Antibody variants against a bacterial KTSC domain-containing protein

The target is a KTSC domain-containing protein from bacteria: MERQPVNSTNLISVGYDEDSSTLEVEFKTGVYRYYNVPAFEYERLMAANSHGVYFNANIRDNYPSERA

The starting antibody Fv, numbered sequentially along each of its heavy and light chains: VH: EVQLVQSGAEVKKPGESLKISCKGSGYTFAYYYIGWVRQMPGKGLEWMGIIEPYNSKTRYSPSFQGQVTISADKSITTAYLQWSSLKASDTAMYYCARASESSSYILAYWGQGTLVTVSS VL: DIVMTQTPLSSPVTLGQPASISCRSSQSLVDSFGQTWLSWLQQRPGQPPRLLIYKASNRFSGVPDRFSGSGAGTDFTLKISRVEAEDVGVYYCMQTFQLPTTFGGGTKVEIK

Predicted structure:
């Protein structure tokens, strides 16, 4: 999965695979996959003024995750 | 406020086709997964699959892959479950359910069910 | 697939007494951030399922506080502190950790 760099304190890069509905987020501590993330959620994340704030408020606790 | 209203009960013969519907209201239909769940008479719940109406992407349980088609029409806020050739073993109650706002797979809001009876 | 096993199959209970339902998963439902993807559903006679508990212990909106969930890993419990007549029905655990979503076989709560 290809990730795009983002300008955030905690998030380094973000990628999304629409076919698998999988969001991949690179943190300073590692890369994590978030499963079953709707395409609309990814679009909102990438359009948000702060990727980190949006991620923490809407994604971090709302989808199952694992270390990539 | 969130409501899922399903089409009415069906009585069919083996080999016939069928398409049942689930109309959502009270929310932005395109943004939430709709799942389908089968309950055979006197039995438990079986997850059949889901659709993301935003992009029409579907995922099926392996048990139902190739047996049914899940679809959605965003313009009328309706999801569908469809058989090309019904079997007697398809006799069951079928529920649609919407995922919760805070998680894509937690089935939080349920339709009233559609009873499908398939008999010769 | 993650197998969900419920016990007991039937739980006859006297009104006002507690009920306890167990669910076991074939693998851990805990993700990398410590969240547990186990939910409980209630199905009253002749009605669709209703979400009671999500993420093991969180009550869904409108669910009375006599319902509580506990557990982590692979062992989970739903408790009804004082059973009321409206609590009659079948209760299902549901895992949403991975696809396909799977359910326990159900536990019937009935008044004796």
């Amino acid at each position: 999965m290809e990730r795009q760099p983002v300008n955030s304190t905690n998030l380094i890069s973000v990628g999304y695979d629409e076919d698998s509905s999988t969001l991949e987020v690179e943190f300073k501590t590692g890369v994590y996959r978030y499963y079953n993330v709707p395409a609309f959620e990814y679009e909102r994340l990438m359009a948000a003024n702060s990727h980190g704030v949006y991620f923490n408020a809407n994604i971090r606790d709302n989808y199952p995750s694992e270390r990539a | 406020e969130v409501q899922l209203v399903q089409s009415g009960a069906e009585v069919k013969k083996p080999g016939e086709s069928l398409k049942i519907s689930c109309k959502g209201s009270g929310y932005t239909f395109a943004y939430y997964y709709i799942g389908w769940v089968r309950q055979m008479p006197g039995k438990g719940l079986e997850w059949m699959g889901i659709i993301e109406p935003y992009n029409s992407k579907t995922r099926y349980s392996p048990s139902f892959q190739g047996q049914v088609t899940i679809s959605a029409d965003k313009s009328i806020t309706t999801a569908y479950l469809q058989w090309s050739s019904l079997k007697a073993s398809d006799t069951a109650m079928y529920y649609c359910a919407r995922a919760s706002e805070s998680s894509s797979y937690i089935l939080a809001y349920w339709g009233q069910g559609t009873l499908v009876t398939v008999s010769s | 697939d993650i197998v969900m096993t419920q016990t007991p199959l039937s739980s006859p209970v006297t009104l006002g007494q507690p009920a306890s339902i167990s669910c076991r998963s074939s693998q851990s439902l805990v993700d990398s951030f410590g969240q547990t993807w186990l939910s409980w559903l209630q199905q009253r006679p002749g009605q669709p399922p209703r979400l009671l508990i999500y993420k093991a212990s969180n009550r869904f909106s409108g669910v009375p506080d006599r319902f509580s969930g506990s557990g982590a890993g692979t062992d989970f419990t739903l408790k009804i502190s004082r059973v009321e007549a409206e609590d009659v029905g079948v209760y299902y655990c549901m895992q949403t950790f991975q696809l396909p979503t799977t359910f326990g076989g159900g536990t019937k709560v009935e008044i004796k």

Every structure and every change in binding described here is computed, not measured.

1. Assume light Asp31Gln is introduced into the starting design, the first template. Is binding predicted to drop? Prediction: Yes, it is predicted to drop. Light Asp31, in CDR-L1, rests against target Ser65. Glutamine is longer and uncharged, and either difference could spoil that fit. The variant cannot be placed reliably on the target, so its contacts are unknown. The template stays.

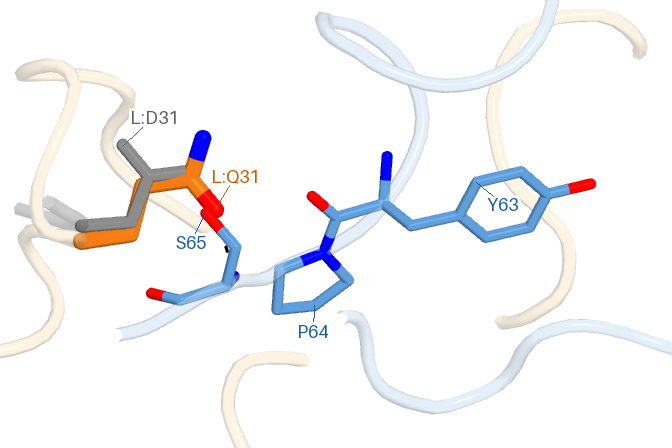
Light Asp31Gln is shown with the old side chain in gray, the new one in orange, and target Tyr63, Pro64 and Ser65 in blue. Only one of the repeated predictions is pictured each time, with dashes for its possible hydrogen bonds; the text counts only contacts that most of the models share.

2. Which tag fits the predicted binding of heavy Tyr33Asn/Ser102Leu: better, worse or tie? Prediction: Worse. In the template, heavy Tyr33 of CDR-H1 lies against target Asn36 and Pro38, while heavy Ser102 of CDR-H3 only grazes target Asn62. Aromatic rings pack well on proline, so losing this one may be costly. With two mutations and no dependable model of the complex, however, neither can be singled out.

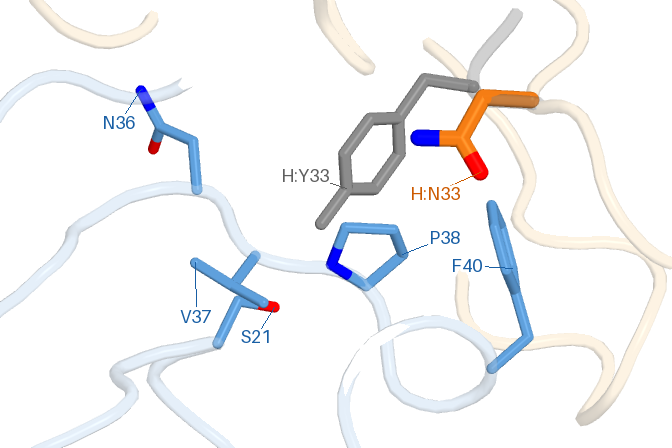
Heavy Tyr33Asn is shown with target Asn36, Val37 and Pro38.

3. Would light Asp31Leu be expected to mature affinity? Prediction: No, it erodes predicted affinity. Leucine branches much as aspartate does, but it offers no hydrogen-bonding group to target Ser65, the residue that light Asp31 touches. That suggests polarity matters here, though the variant yields no trustworthy bound structure to confirm it.

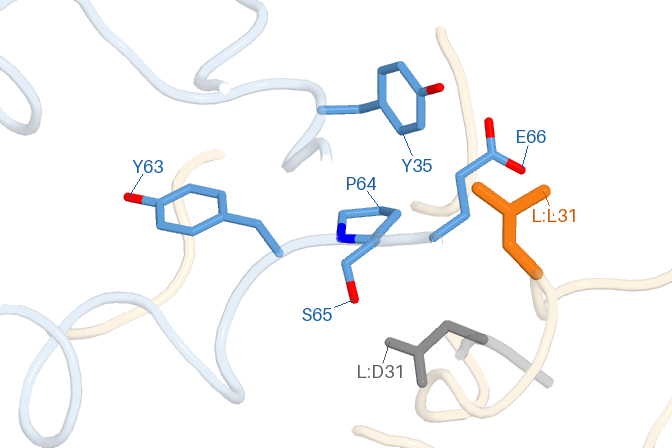
Light Asp31Leu is shown with target Tyr35, Pro64 and Ser65.

4. Is modelled binding tighter or looser after heavy Asn55Arg? Prediction: Neither, really. Heavy Asn55, in CDR-H2, hydrogen-bonds to target Glu18. Arginine packs against target Glu18 and Ala39 and forms salt bridges with Glu18 and Glu43, while heavy Ser104 loses contact with target Tyr63. The cost of desolvating and ordering a long charged side chain may cancel the new attraction. The template keeps asparagine.

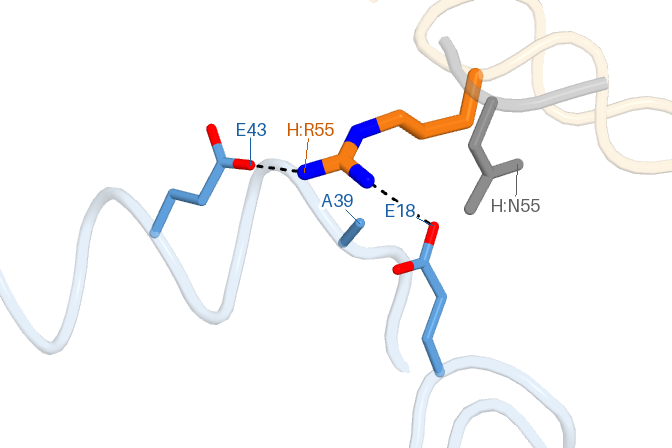
Heavy Asn55Arg is shown with target Glu18, Ala39 and Glu43.

5. Does heavy Tyr33Arg weaken or strengthen the predicted association with the target? Prediction: It weakens it. This time the tyrosine that covers target Asn36 and Pro38 is replaced on its own. No reliable complex emerges, but a reasonable inference is that a flexible, charged side chain is a poor substitute for a flat ring on this patch.

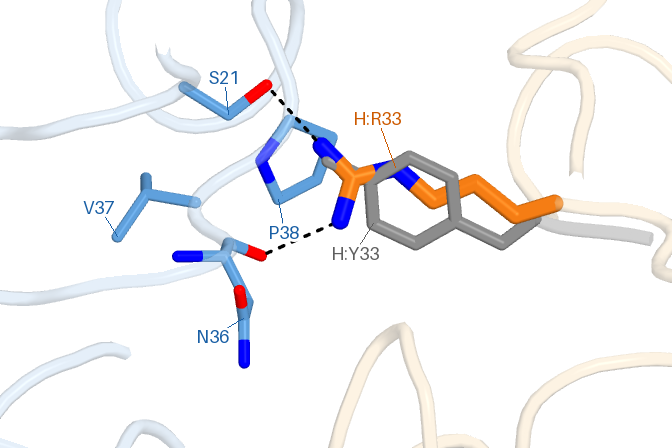
Heavy Tyr33Arg is shown with target Ser21, Asn36 and Pro38.

6. After heavy Ser104Asp/light Phe97Met, is the antibody expected to bind more or less avidly? Prediction: Far less avidly, it seems. Heavy Ser104 hydrogen-bonds to the backbone of target Asn36 and touches Tyr63, whereas light Phe97 of CDR-L3 just brushes target Pro64. A carboxylate may be hard to accommodate where a small hydroxyl meets the backbone. Still, the variant's binding geometry is uncertain, and neither mutation is tested alone.

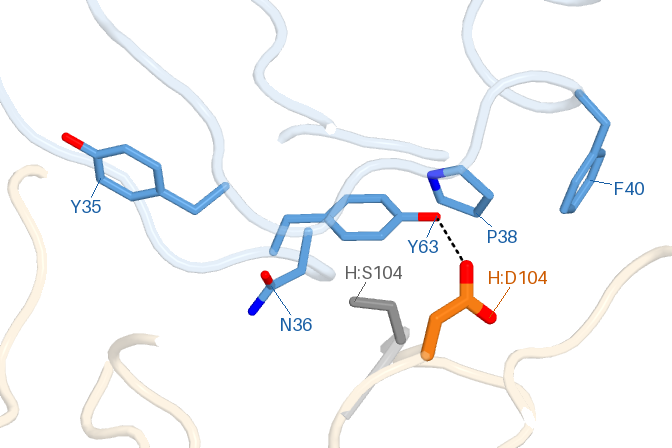
Heavy Ser104Asp is shown with target Asn36, Pro38 and Tyr63.

7. Assume light Ser32Thr is introduced. Is binding predicted to drop? Prediction: No, it is predicted to stay level. Light Ser32 packs against target Tyr32 and Glu66, pairs backbone to backbone with Ser65, and hydrogen-bonds to the Arg67 backbone. Threonine keeps all but the Glu66 contact and adds a bond to the target Ser65 backbone. The two small hydroxyl residues appear interchangeable, and serine stays.

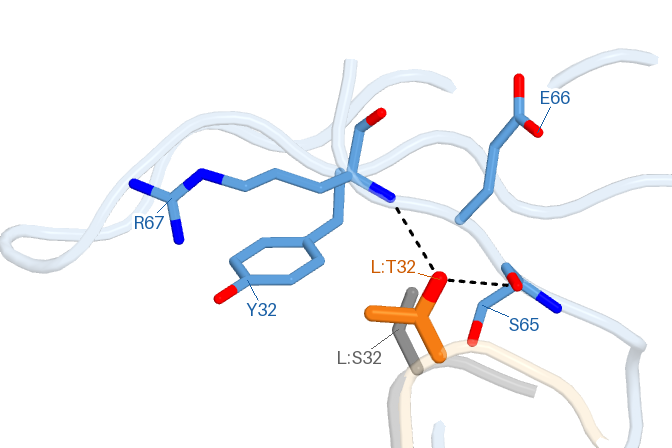
Light Ser32Thr is shown with target Tyr32, Ser65, Glu66 and Arg67.

8. Which tag fits the predicted binding of light Gln35Asn: better, worse or tie? Prediction: Better. Light Gln35, in CDR-L1, touches target Asp61 and hydrogen-bonds to its backbone. Asparagine keeps the contact but bonds to the side chain instead. Light Trp37 now also reaches target Asp61, and heavy Glu52 gains a bond to the target Phe40 backbone. The shorter amide may let the antibody settle closer. This variant becomes the template.

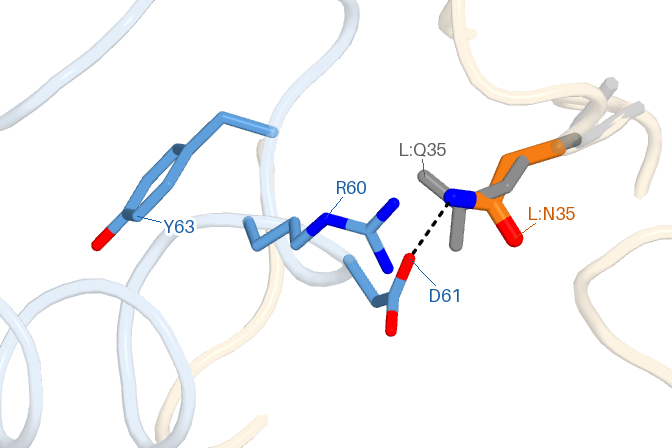
Light Gln35Asn is shown with target Arg60, Asp61 and Tyr63.

9. Would heavy Ser103Leu/light Asp31His be expected to mature affinity? Prediction: No, the pair erodes predicted affinity. Heavy Leu103 packs against target Asn62, which serine only skims. Light His31 keeps the aspartate's contacts with target Pro64 and Ser65 and adds Tyr35. Heavy Ser102 and Ser104 gain hydrogen bonds, but packing is lost between heavy Ser104 and target Tyr63, light Ser32 and target Glu66, and light Trp37 and target Asp61. Added bulk at either site may displace its neighbours.

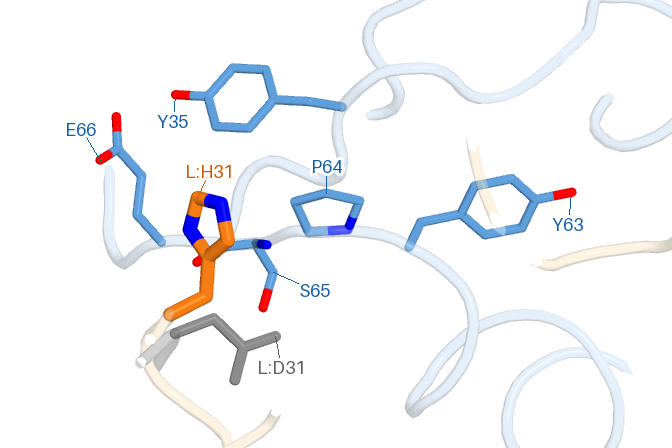
Light Asp31His is shown with target Tyr35, Pro64 and Ser65.

10. Is modelled binding tighter or looser after heavy Tyr105Asn? Prediction: Tighter. Heavy Tyr105, in CDR-H3, engages target Asn36 in the starting design but has no lasting contact in the current template. Asparagine packs against and hydrogen-bonds to that residue, and heavy Tyr33 gains a bond to it too, although heavy Arg59 loses one to the target Asp19 backbone. A compact amide plausibly pairs with the target's amide more easily than a large ring does. The mutation joins the template.

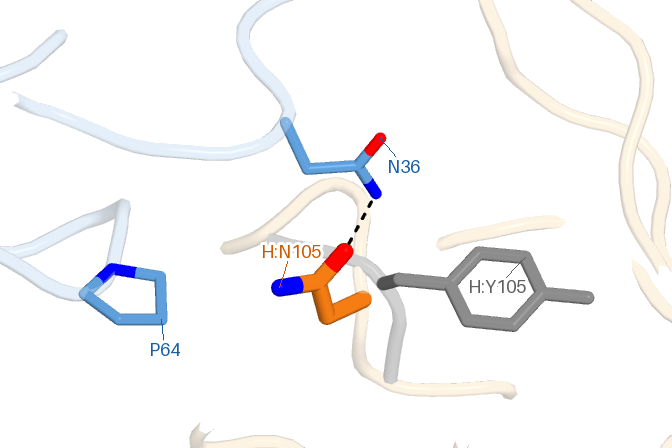
Heavy Tyr105Asn is shown with target Asn36 and Pro64.

11. Does heavy Ser103Gly/light Phe97Leu weaken or strengthen the predicted association? Prediction: It does neither. Glycine gives up the serine's hydrogen bond to the target Asn62 backbone, and leucine, like phenylalanine, scarcely reaches target Pro64. Heavy Tyr33 and Asn105 lose bonds to target Asn36, while light Phe33 trades packing on target Ser65 for a backbone hydrogen bond. Neither replaced side chain seems essential, and the template is unchanged.

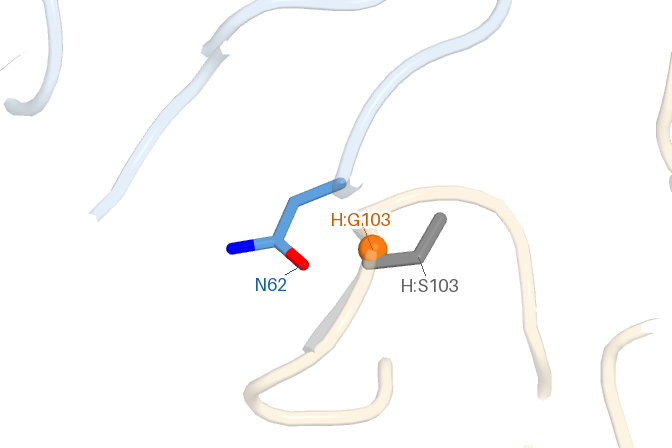
Heavy Ser103Gly is shown with target Asn62.

12. After light Asp31Leu is made in the current template, is the antibody expected to bind more or less avidly? Prediction: Far less avidly, it seems. Leucine lies against target Pro64 and Ser65 but lacks the aspartate's hydrogen bond to the Ser65 backbone. Next door, light Ser32 loses its backbone pairing with target Ser65 and its contact with Glu66, and heavy Tyr33 loses its bond to target Asn36. The aspartate probably helps hold CDR-L1 in register with this target strand.

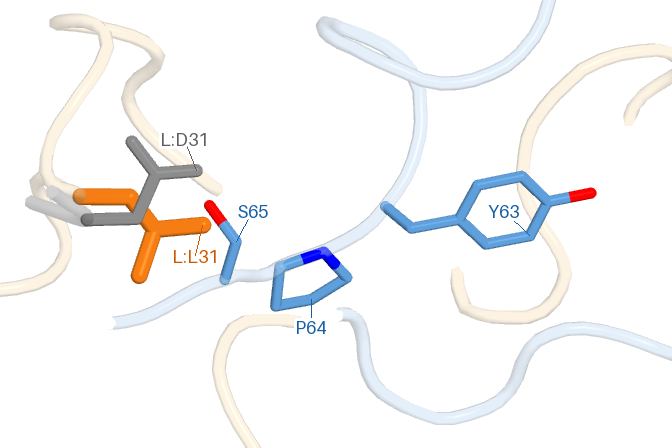
Light Asp31Leu is shown with target Tyr63, Pro64 and Ser65.

13. Assume heavy Tyr54Arg/Asn105Gly is introduced. Is binding predicted to drop? Prediction: Yes, it is predicted to drop. Heavy Tyr54, in CDR-H2, covers Ala39, Phe40 and Glu43 on a target helix and hydrogen-bonds to Glu43. Arginine forms a salt bridge with that glutamate but packs only against Phe40. Heavy Gly105 hardly reaches target Asn36, forfeiting the asparagine's hydrogen bond. Either loss could outweigh a new bond from heavy Tyr33 to target Ser21.

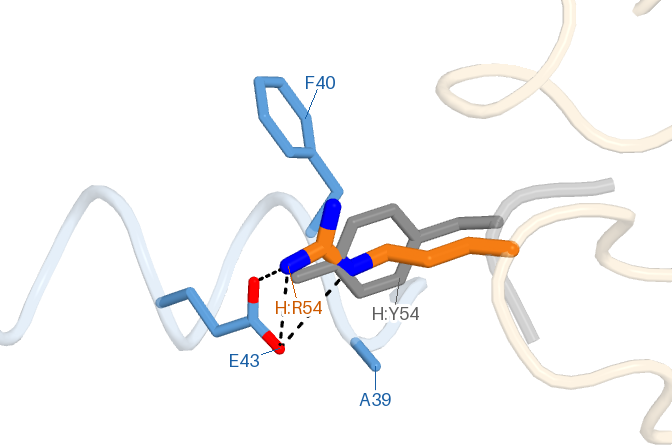
Heavy Tyr54Arg is shown with target Ala39, Phe40 and Glu43.

14. Which tag fits the predicted binding of light Phe97Leu alone: better, worse or tie? Prediction: Tie. Both side chains make only glancing contact with target Pro64. Light Ser32 gains packing against target Arg67, and light Phe33 again swaps packing on target Ser65 for a backbone hydrogen bond. Light position 97 seems too peripheral for this hydrophobic exchange to matter, and phenylalanine stays.

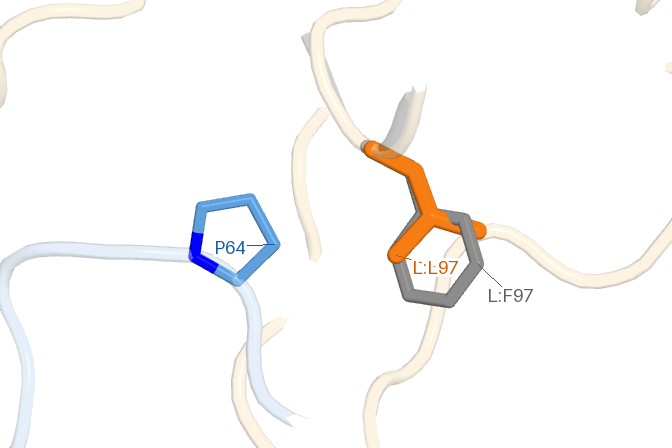
Light Phe97Leu is shown with target Pro64.

15. Would heavy Ser103Gly/light Phe33Asn be expected to mature affinity? Prediction: Yes, it matures predicted affinity. Light Phe33 leans on target Tyr32, Tyr34, Arg60 and Ser65. Asparagine instead hydrogen-bonds to target Arg60 and Asp61 and, through its backbone, to Ser65. Light Ser32 gains bonds to target Ser65 and loses one to Arg67. Heavy Gly103 lets go of target Asn62, and heavy Ser104 of target Pro38. Variants 11 and 14 suggest that the glycine is roughly neutral, which hints at a benefit from the new polar network, but light Phe33Asn is never tested alone. Both mutations enter the template.

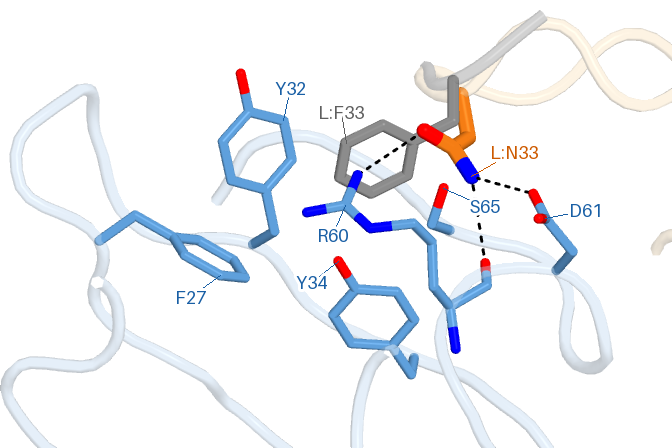
Light Phe33Asn is shown with target Tyr32, Tyr34, Arg60, Asp61 and Ser65.

16. Is modelled binding tighter or looser after light Leu99Arg? Prediction: Neither, really. Light Leu99, in CDR-L3, touches target Asn36, and arginine adds a hydrogen bond to that contact. Meanwhile, heavy Arg59 loses its bond to the target Ser20 backbone, and light Asn33 loses one to target Arg60. The gain and losses may balance. The template keeps leucine.

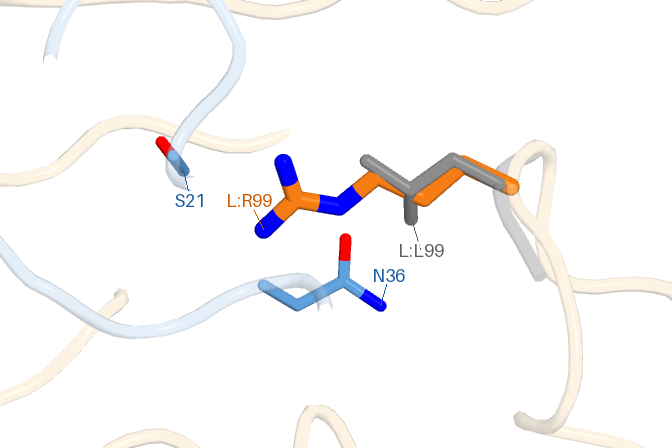
Light Leu99Arg is shown with target Ser21 and Asn36.

17. Does heavy Tyr31Glu weaken or strengthen the predicted association? Prediction: It does neither. Heavy Tyr31, in CDR-H1, sits against target Phe40, and glutamate does the same, although light Asn33 loses a bond to target Arg60. This contact with the helix apparently needs no aromatic ring. The mutation is not carried forward.

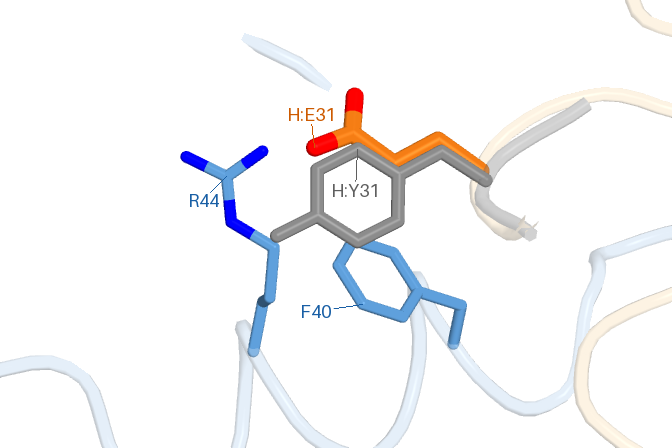
Heavy Tyr31Glu is shown with target Phe40 and Arg44.

18. After heavy Arg59Ser, is the antibody expected to bind more or less avidly? Prediction: Apparently neither; computed binding looks unchanged. Heavy Arg59, in CDR-H2, hydrogen-bonds to the backbone of target Ser20. Serine makes no persistent contact, and the salt bridge between heavy Lys57 and target Asp19 also disappears. These links to a target loop may be worth little because water competes for them. The template stays.

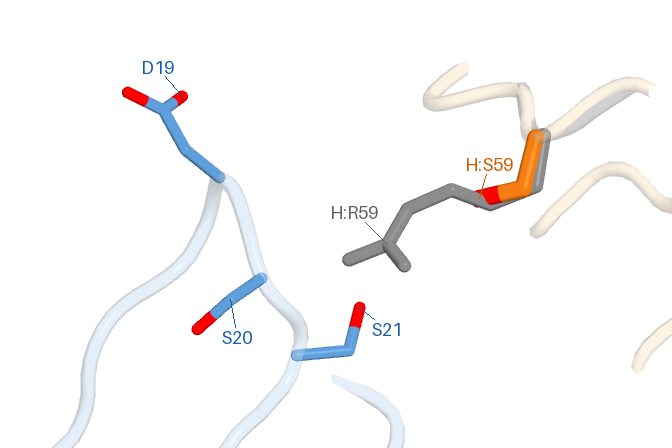
Heavy Arg59Ser is shown with target Asp19, Ser20 and Ser21.

The best design overall is variant 15, which carries heavy Ser103Gly/Tyr105Asn and light Phe33Asn/Gln35Asn and is predicted to bind far better than the starting design.

Its sequence: VH: EVQLVQSGAEVKKPGESLKISCKGSGYTFAYYYIGWVRQMPGKGLEWMGIIEPYNSKTRYSPSFQGQVTISADKSITTAYLQWSSLKASDTAMYYCARASESGSNILAYWGQGTLVTVSS VL: DIVMTQTPLSSPVTLGQPASISCRSSQSLVDSNGNTWLSWLQQRPGQPPRLLIYKASNRFSGVPDRFSGSGAGTDFTLKISRVEAEDVGVYYCMQTFQLPTTFGGGTKVEIK

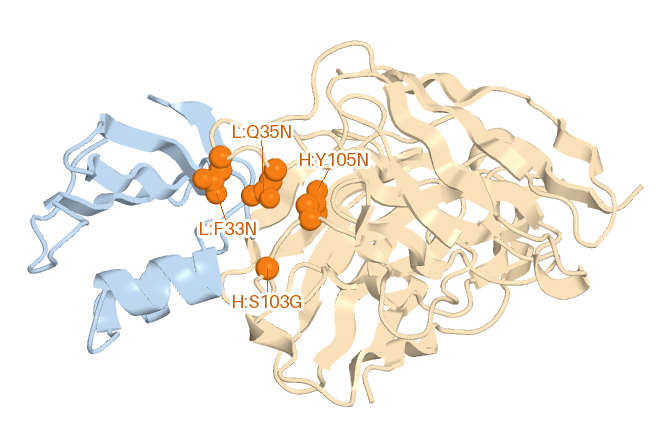
The whole final complex is shown with the target in pale blue, the antibody in pale orange, and the side chains that differ from the start as orange spheres.

The predictions favor short polar side chains where CDR-L1 meets the target's loop and strand from Arg60 to Glu66. Light position 31 prefers aspartate, bonded to target Ser65, over glutamine or leucine, and histidine also fares worse as part of a pair. Light position 32 accepts serine or threonine. Asparagine is favored at light position 35 and, alongside heavy Gly103, at light position 33. Both asparagines bond to target Asp61, while light Trp37, which is never varied, covers target Asp61 through Pro64.

On the heavy chain, the predictions favor tyrosine at position 33 over target Asn36 and Pro38, with a compact asparagine at position 105 beside the same Asn36. Heavy Tyr54 and Ser104 are prudent to keep, though the evidence comes only from paired mutations. Heavy Glu52 bonds to the backbone of the target helix but is untested. Heavy positions 31, 55 and 59 and light position 99 tolerate the replacements tried, as light position 97 tolerates leucine.

The predictions argue against adding bulk at light position 31, removing the ring at heavy position 33, or counting on arginine's extra salt bridges and hydrogen bonds to improve binding. They favor aromatic packing around target Pro38 and short hydrogen-bonding side chains facing target Asn36, Asp61 and Ser65.